Biochemist: The target is a bacterial AraC family transcriptional regulator: MSDITSSSLDESFIQKTIKTVEEHIENPQFSVEELSSIIGMSRSNLYNKLMSITGSSPSEFIRIIRLKKSLKLLEKTQMTVAEVAYKVGFNTPKIFTHYFKEEYKMTPTEYRKQKEQSPQS

The starting nanobody, numbered sequentially, is: QVQLVESGGGSVQPGESLRLSCQASGRTSDIFPMAWYRQAPGKQRELVARIVFELYIRYGDSAWGRFTISRDNTRNTVYLQMTSLNVEDTAVYYCNGQKRSRVNPGVLENYWGRGTQVTVSS

A model of the two together, with the target as the first chain:
Amino acid sequence: MSDITSSSLDESFIQKTIKTVEEHIENPQFSVEELSSIIGMSRSNLYNKLMSITGSSPSEFIRIIRLKKSLKLLEKTQMTVAEVAYKVGFNTPKIFTHYFKEEYKMTPTEYRKQKEQSPQS
Amino acid sequence: QVQLVESGGGSVQPGESLRLSCQASGRTSDIFPMAWYRQAPGKQRELVARIVFELYIRYGDSAWGRFTISRDNTRNTVYLQMTSLNVEDTAVYYCNGQKRSRVNPGVLENYWGRGTQVTVSS
Repeated sequence: MSDITSSSLDESFIQKTIKTVEEHIENPQFSVEELSSIIGMSRSNLYNKLMSITGSSPSEFIRIIRLKKSLKLLEKTQMTVAEVAYKVGFNTPKIFTHYFKEEYKMTPTEYRKQKEQSPQS
Repeated sequence: QVQLVESGGGSVQPGESLRLSCQASGRTSDIFPMAWYRQAPGKQRELVARIVFELYIRYGDSAWGRFTISRDNTRNTVYLQMTSLNVEDTAVYYCNGQKRSRVNPGVLENYWGRGTQVTVSS
């Protein structure tokens, strides 16, 4: 019989970690140290567990969740790029645009324009 | 005891699309990181996309903007939608799933499919 609790624990861990980041998403001071404290793990254990499960460091994990949230805001609101950057917890719009482009290979403005011209047009 | 079976590969022309499927069978409730990798002739295997419980997705550089990974957890099936294919996408595409070891729970055991060939040629 498989150990159902180990898979449930891993899914619960990822869900809780994502939820924790989302609950603090607007706070640019929210860090790996705060995430590890809330989750109840050392920074080293958090790193090892996130890396093994997701292939991402905790700092990458936080950043990717912020960037993913920004996609929805760019698609569904009229917020400026600067407003989106602050809403998802980046210190400046320049830093936001840098990481957005690194991850998605286009700027936030280009992304919004692409979605306004999506296949339904 | 997990089996991963890829399907949907084939030959297409540049600019066309393909959808790969990977169905997991056996004791699949514990497989939660699933991924697509590819290996072109003479190159090392590279990550194409990874999905964790439909909750967390990352793409390899070669896939970005053109490929989309998705997962149907009710069927334990992972898909790779590939669009705007070009000759450089010709490779064997492998499904990967990871499951926590029962003997050493800190270790994720890898399971691999046999691969499905994708060939893009004019």

Structural biologist: Every structure here, and every gain, loss or tie in binding, is computed rather than measured.

Biochemist: In CDR2, Leu55 rests against the target's Ile14 and Gln15, while Tyr56 contacts its Thr54, Phe61 and Ile64 and hydrogen-bonds to its Ser56. Would L55I with Y56F hurt binding?

Structural biologist: Yes, it's predicted to hurt. The binder shifts, Ile55 only grazes the target, and Phe56 keeps the ring contacts without the hydrogen bond. The binder's Arg58 also loses its bond to Ser56, so weaker anchoring there may contribute.

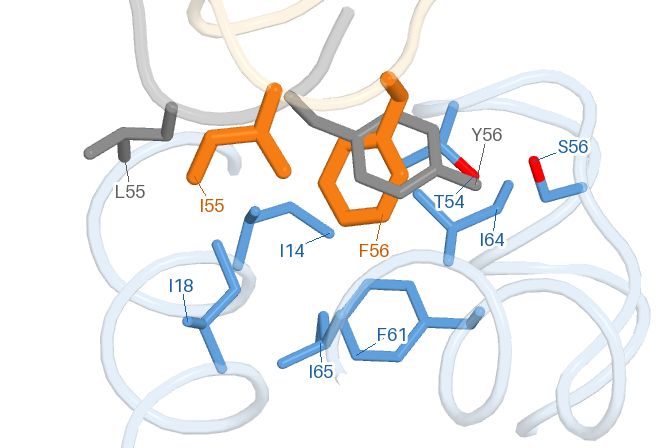
L55I and Y56F near the target's Ile14, Ser56 and Phe61, with old side chains gray, new ones orange and target residues blue. Each close-up shows one of several predicted models, with close polar atoms joined by dashes; the description keeps to bonds found in a majority of the models.

Biochemist: What verdict would you give Y56F paired with G106L, at a CDR3 glycine without steady contact?

Structural biologist: Very unfavourable; predicted binding drops sharply. Leu106 finds no partner, Phe56 lacks the hydrogen bond, and the binder moves, losing contacts with the target's Ser7 and Ile53. That hardly explains so large a drop.

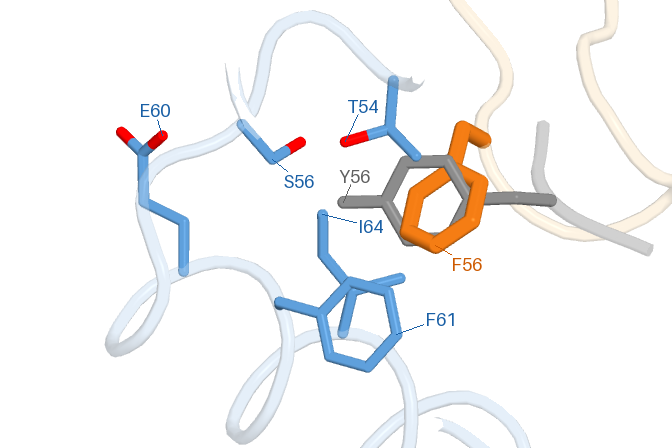
Y56F beside the target's Thr54, Ser56, Phe61 and Ile64.

Biochemist: Asp30 in CDR1 touches the target's Ser7, and Leu108 in CDR3 its Ser52. Does D30S with L108Y weaken or strengthen the association?

Structural biologist: Neither, by prediction, so the starting design remains the current lead. Ser30 meets the target's Asp3, and Tyr108 adds contact with its Ile53 and a hydrogen bond to its Asp10, without evident benefit.

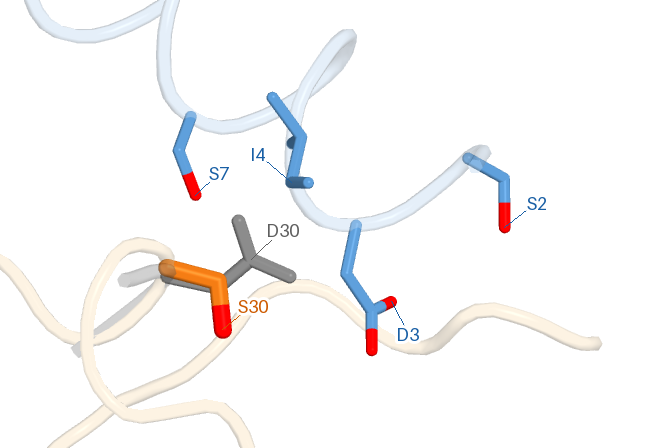
D30S near the target's Asp3 and Ser7.

Biochemist: Arg100 in CDR3 forms a salt bridge with the target's Asp10. If the current lead acquires R100I, plus Y56H at the Ser56-bonding tyrosine, which way would binding move?

Structural biologist: Far downward, most likely. No reliable binding arrangement emerges. Isoleucine cannot pair with an acid, and histidine is smaller and more polar than tyrosine; either could matter.

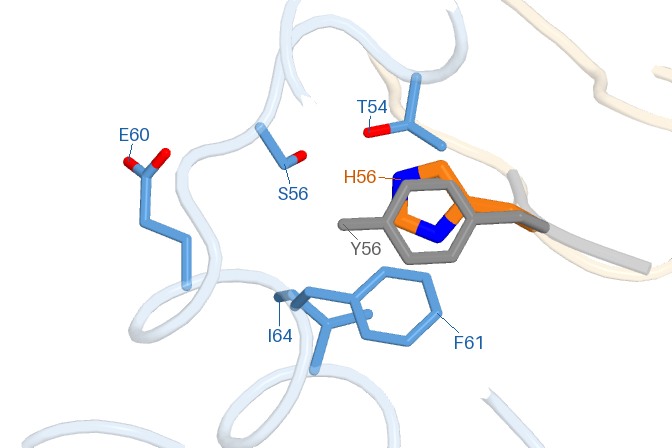
Y56H, laid onto the earlier design's pose, near the target's Ser56 and Phe61.

Biochemist: Pro33 in CDR1 grazes the target's Ile53. In CDR2, Val52 contacts its Ile53 and Thr54, and Phe53 its Asp10 and Glu11. Would P33I, V52I and F53I hurt?

Structural biologist: Yes, binding is expected to fall. The binder's Ile52 additionally reaches the target's Ile14, but the binder shifts and its Leu55 loses its packing. Replacing a flat ring with a branched chain may fit this helix poorly.

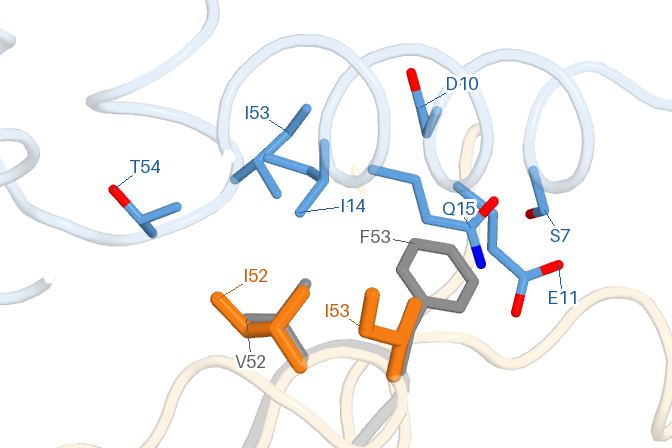
F53I and V52I near the target's Asp10, Glu11, Ile14 and Ile53.

Biochemist: Phe32 in CDR1 lies against the target's Asp10 and Ile53. Your verdict on F32I with G106L, at that non-contacting glycine?

Structural biologist: Favourable; predicted binding goes up, and this candidate becomes the current lead. Ile32 retains the Asp10 contact, and Leu106 brushes the target's Ser52. The contacts don't explain the gain.

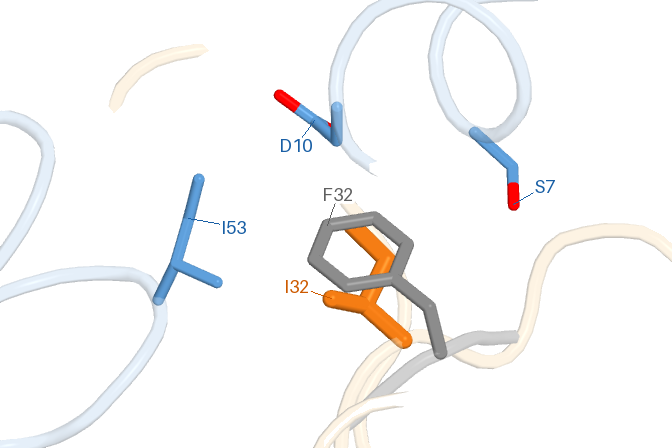
F32I near the target's Ser7, Asp10 and Ile53.

Biochemist: Pro33 still skims the target's Ile53, Leu55 touches its Ile14 and Gln15, Tyr56 bonds to its Ser56, and CDR3's Val103 has no steady partner. Do P33A, L55S, Y56F and V103R weaken or strengthen the association?

Structural biologist: They're predicted to strengthen it, and all carry forward. Ala33 and Arg103 make no steady contact, but Ser55's backbone hydrogen-bonds to the target's Lys68, and the binder's Arg50 now bonds to the target backbone at Ile53 and Thr54. These bonds may outweigh the lost tyrosine hydroxyl.

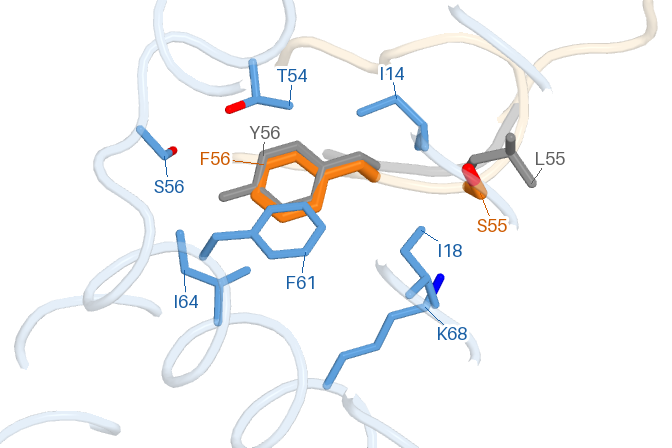
Y56F and L55S near the target's Ile14, Ser56, Phe61 and Lys68.

Biochemist: In CDR2, Arg58 bonds to the target's Ser56 and pairs with its Glu60 and Glu103, while Tyr59 lacks steady contact. Arg100 pairs with Asp10. Where would R58Y, Y59F and R100T take binding?

Structural biologist: Steeply downward, most likely, with no dependable complex predicted. Neutral side chains cannot replace those salt bridges, which plausibly anchor the binder to this acidic surface.

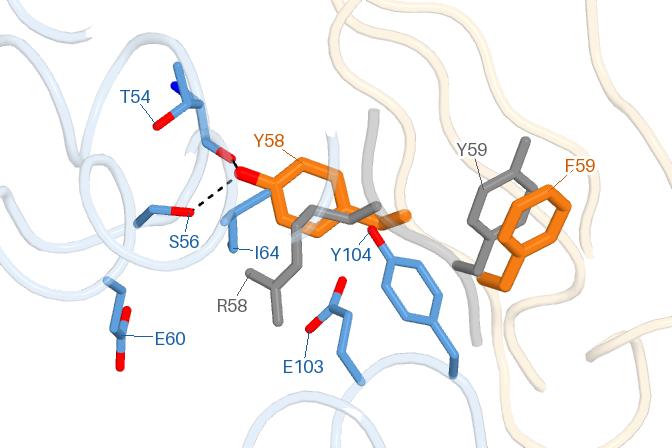
R58Y and Y59F near the target's Ser56, Glu60 and Glu103.

Biochemist: Within CDR2, Arg50 holds the target's backbone, Phe53 covers its helix from Ser7 to Ile14, Phe56 meets its Phe61, and Arg58 its glutamates. Would R50D, F53T, F56Y and R58F hurt?

Structural biologist: Yes, severely, by prediction. The binder finds no convincing position. Losing both arginines and Phe53's ring probably overwhelms anything the restored hydroxyl offers.

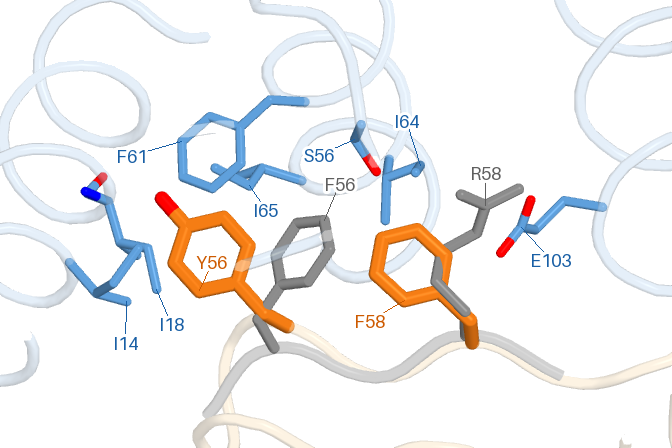
R58F and F56Y, laid onto the earlier design's pose, near the target's Ser56, Phe61 and Glu103.

Biochemist: Ile31 in CDR1 brushes the target's Ser7, Phe53 lies along that helix, and Arg100 pairs with Asp10. What's the verdict on I31R, F53M and R100P?

Structural biologist: Strongly unfavourable; expected binding plunges, and the placement is uncertain. Proline removes the charge and constrains CDR3, while methionine lacks the ring's broad face. Their effects can't be separated.

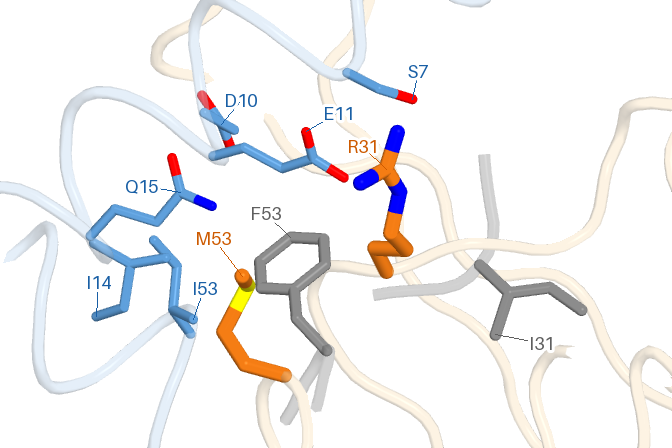
F53M and I31R near the target's Ser7, Asp10, Glu11 and Ile14.

Biochemist: Asp30 now skims the target's Thr5 and Ser7, CDR2's Glu54 has no steady contact, and Phe56 sits against its Thr54, Phe61 and Ile64. Do D30S, E54D and F56Y weaken or strengthen the association?

Structural biologist: They strengthen it in the prediction, making this the current lead. Tyr56 regains the Ser56 hydrogen bond, and Ser30 contacts the target's Asp3. The binder's Arg102 and framework Arg75 form salt bridges with Asp3 and Glu11, respectively. Together these may outweigh Asp54 sitting near the like-charged Glu11.

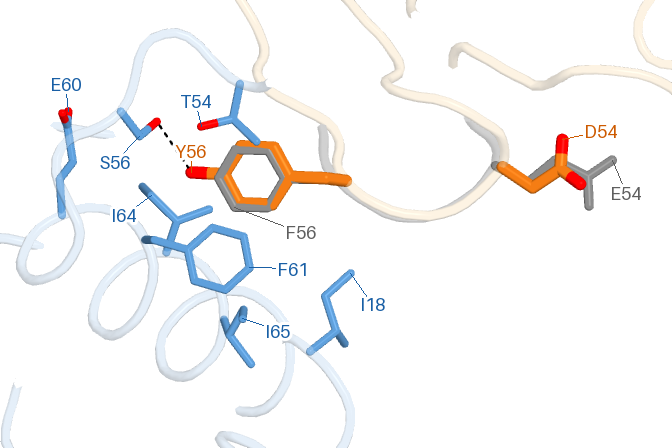
F56Y and E54D, with the target's Thr54, Ser56, Phe61 and Ile64.

Biochemist: Suppose the current lead acquires R27K, at a CDR1 position without steady contact, and R100I, at Asp10's partner. Which way does binding move?

Structural biologist: Sharply downward, most likely, with no trustworthy complex. R27K is conservative, so the lost salt bridge is the likelier cause.

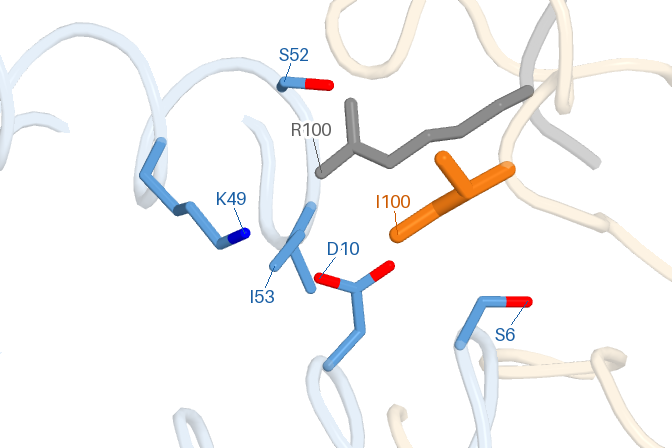
R100I near the target's Asp10, Ser52 and Ile53.

Biochemist: Ile32 now grazes the target's Asp10 and Ile53, Arg50 holds its backbone, Tyr56 bonds to Ser56, and Arg100 pairs with Asp10. Would I32T, R50K, Y56F and R100K hurt?

Structural biologist: Yes, they're predicted to hurt greatly. Lys100 keeps the salt bridge, but Thr32 and Lys50 only brush the target, the backbone and hydroxyl bonds vanish, and the binder's Arg58 loses its glutamate partners. Preserving charge seems insufficient; arginine's branched hydrogen-bonding tip may matter at position 50.

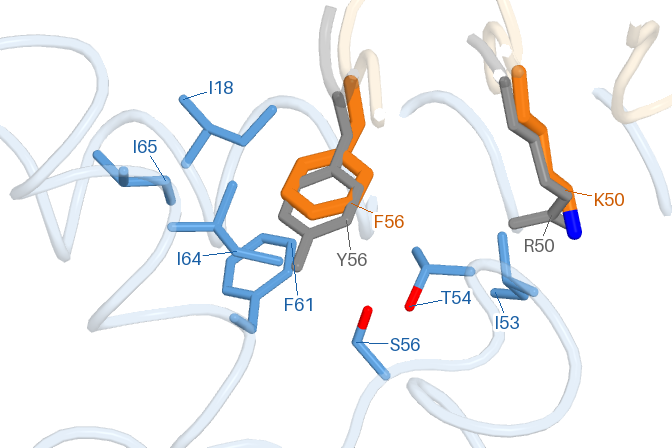
Y56F and R50K near the target's Ile53, Thr54, Ser56 and Phe61.

Biochemist: Ile57 in CDR2 lightly touches the target's Ile64 and Lys68. How would you judge I57F with I32F and R100N, both at residues beside Asp10?

Structural biologist: Very unfavourable; modelled binding falls a long way. Phe32 contacts the target's Ile53 and Phe57 its Lys68, while the binder's Trp64 leaves the target's Lys105. Asn100 hydrogen-bonds to Asp10, probably a poor substitute for a charged partner.

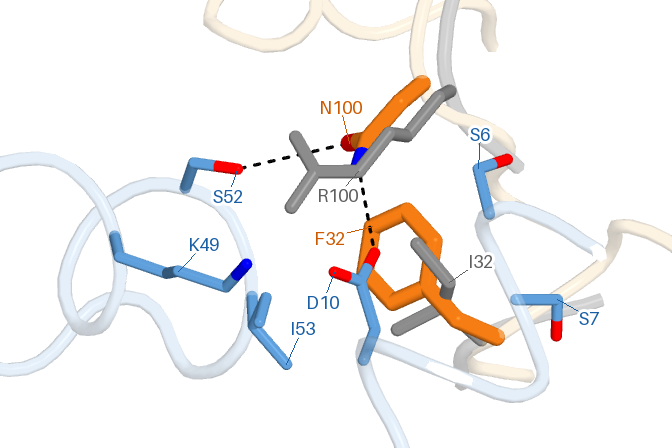
R100N and I32F near the target's Asp10 and Ile53.

Biochemist: Ser30 touches the target's Asp3, Tyr56 lies against its Phe61, Tyr59 skims its Glu103, and Leu106 its Asn48 and Ser52. Do S30L, Y56Q, Y59H and L106T weaken or strengthen the association?

Structural biologist: They're expected to weaken it greatly, and no credible arrangement appears. Glutamine can hydrogen-bond but offers no ring to that hydrophobic patch, though the other swaps may contribute.

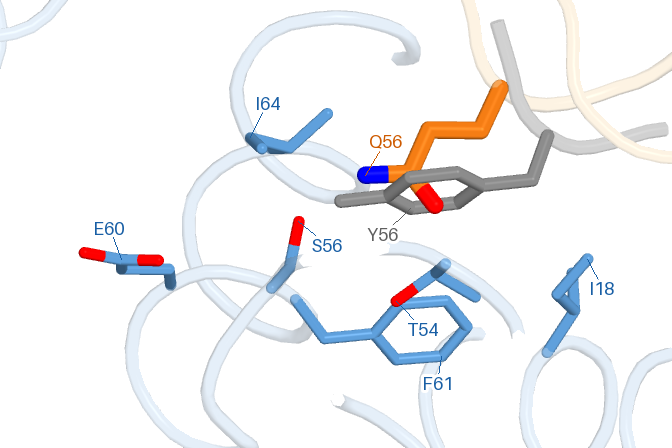
Y56Q near the target's Ser56, Phe61 and Ile64.

Biochemist: If the current lead takes R50I, Y56F and R100Y, at the residues bonding to the target's backbone, Ser56 and Asp10, where does binding go?

Structural biologist: Far downward, most likely, without a reliable placement. Stripping these polar anchors together probably leaves too little to orient the binder.

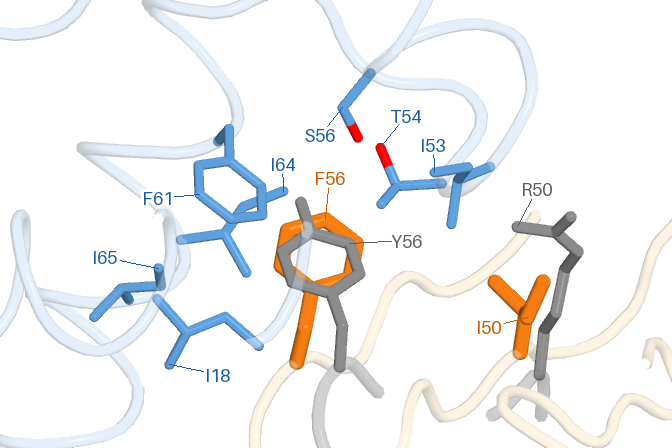
Y56F and R50I near the target's Ile53, Thr54, Ser56 and Phe61.

Biochemist: Which design comes out best overall?

Structural biologist: The one carrying D30S, F32I, P33A, E54D, L55S, V103R and G106L, with Tyr56 restored. It has a confidently modelled interface and is predicted to bind far better than the start: QVQLVESGGGSVQPGESLRLSCQASGRTSSIIAMAWYRQAPGKQRELVARIVFDSYIRYGDSAWGRFTISRDNTRNTVYLQMTSLNVEDTAVYYCNGQKRSRRNPLVLENYWGRGTQVTVSS

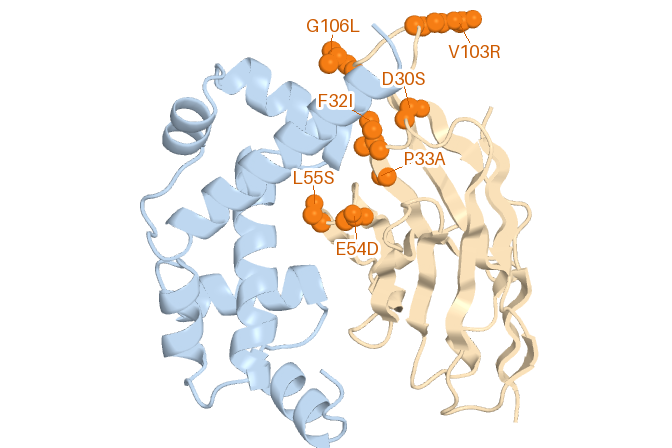
The final complex, target pale blue and binder pale orange, with side chains that differ from the start as orange spheres.

Biochemist: So what does this target want from a binder?

Structural biologist: The predictions favor positive charges facing its acids: the binder's Arg100 at Asp10, Arg58 at Glu60 and Glu103, Arg75 at Glu11, and Lys99 and Arg102 at Asp3. They also favor Arg50 bonding to the target backbone at Ile53 and Thr54.

Among those polar anchors, they favor aromatic rings: the binder's Phe53 along the helix bearing Ile14, and Tyr56 against Phe61 and Ile64, its hydroxyl reaching Ser56. Phenylalanine can serve at position 56, but candidates with histidine or glutamine fare badly. At the edge, framework Asp61 and Trp64 meet the target's Lys105.

The predictions argue against replacing Arg50, Arg58 or Arg100 or removing either ring, and extra contacts do not always improve predicted binding. Since every candidate combines swaps, these preferences remain inferences.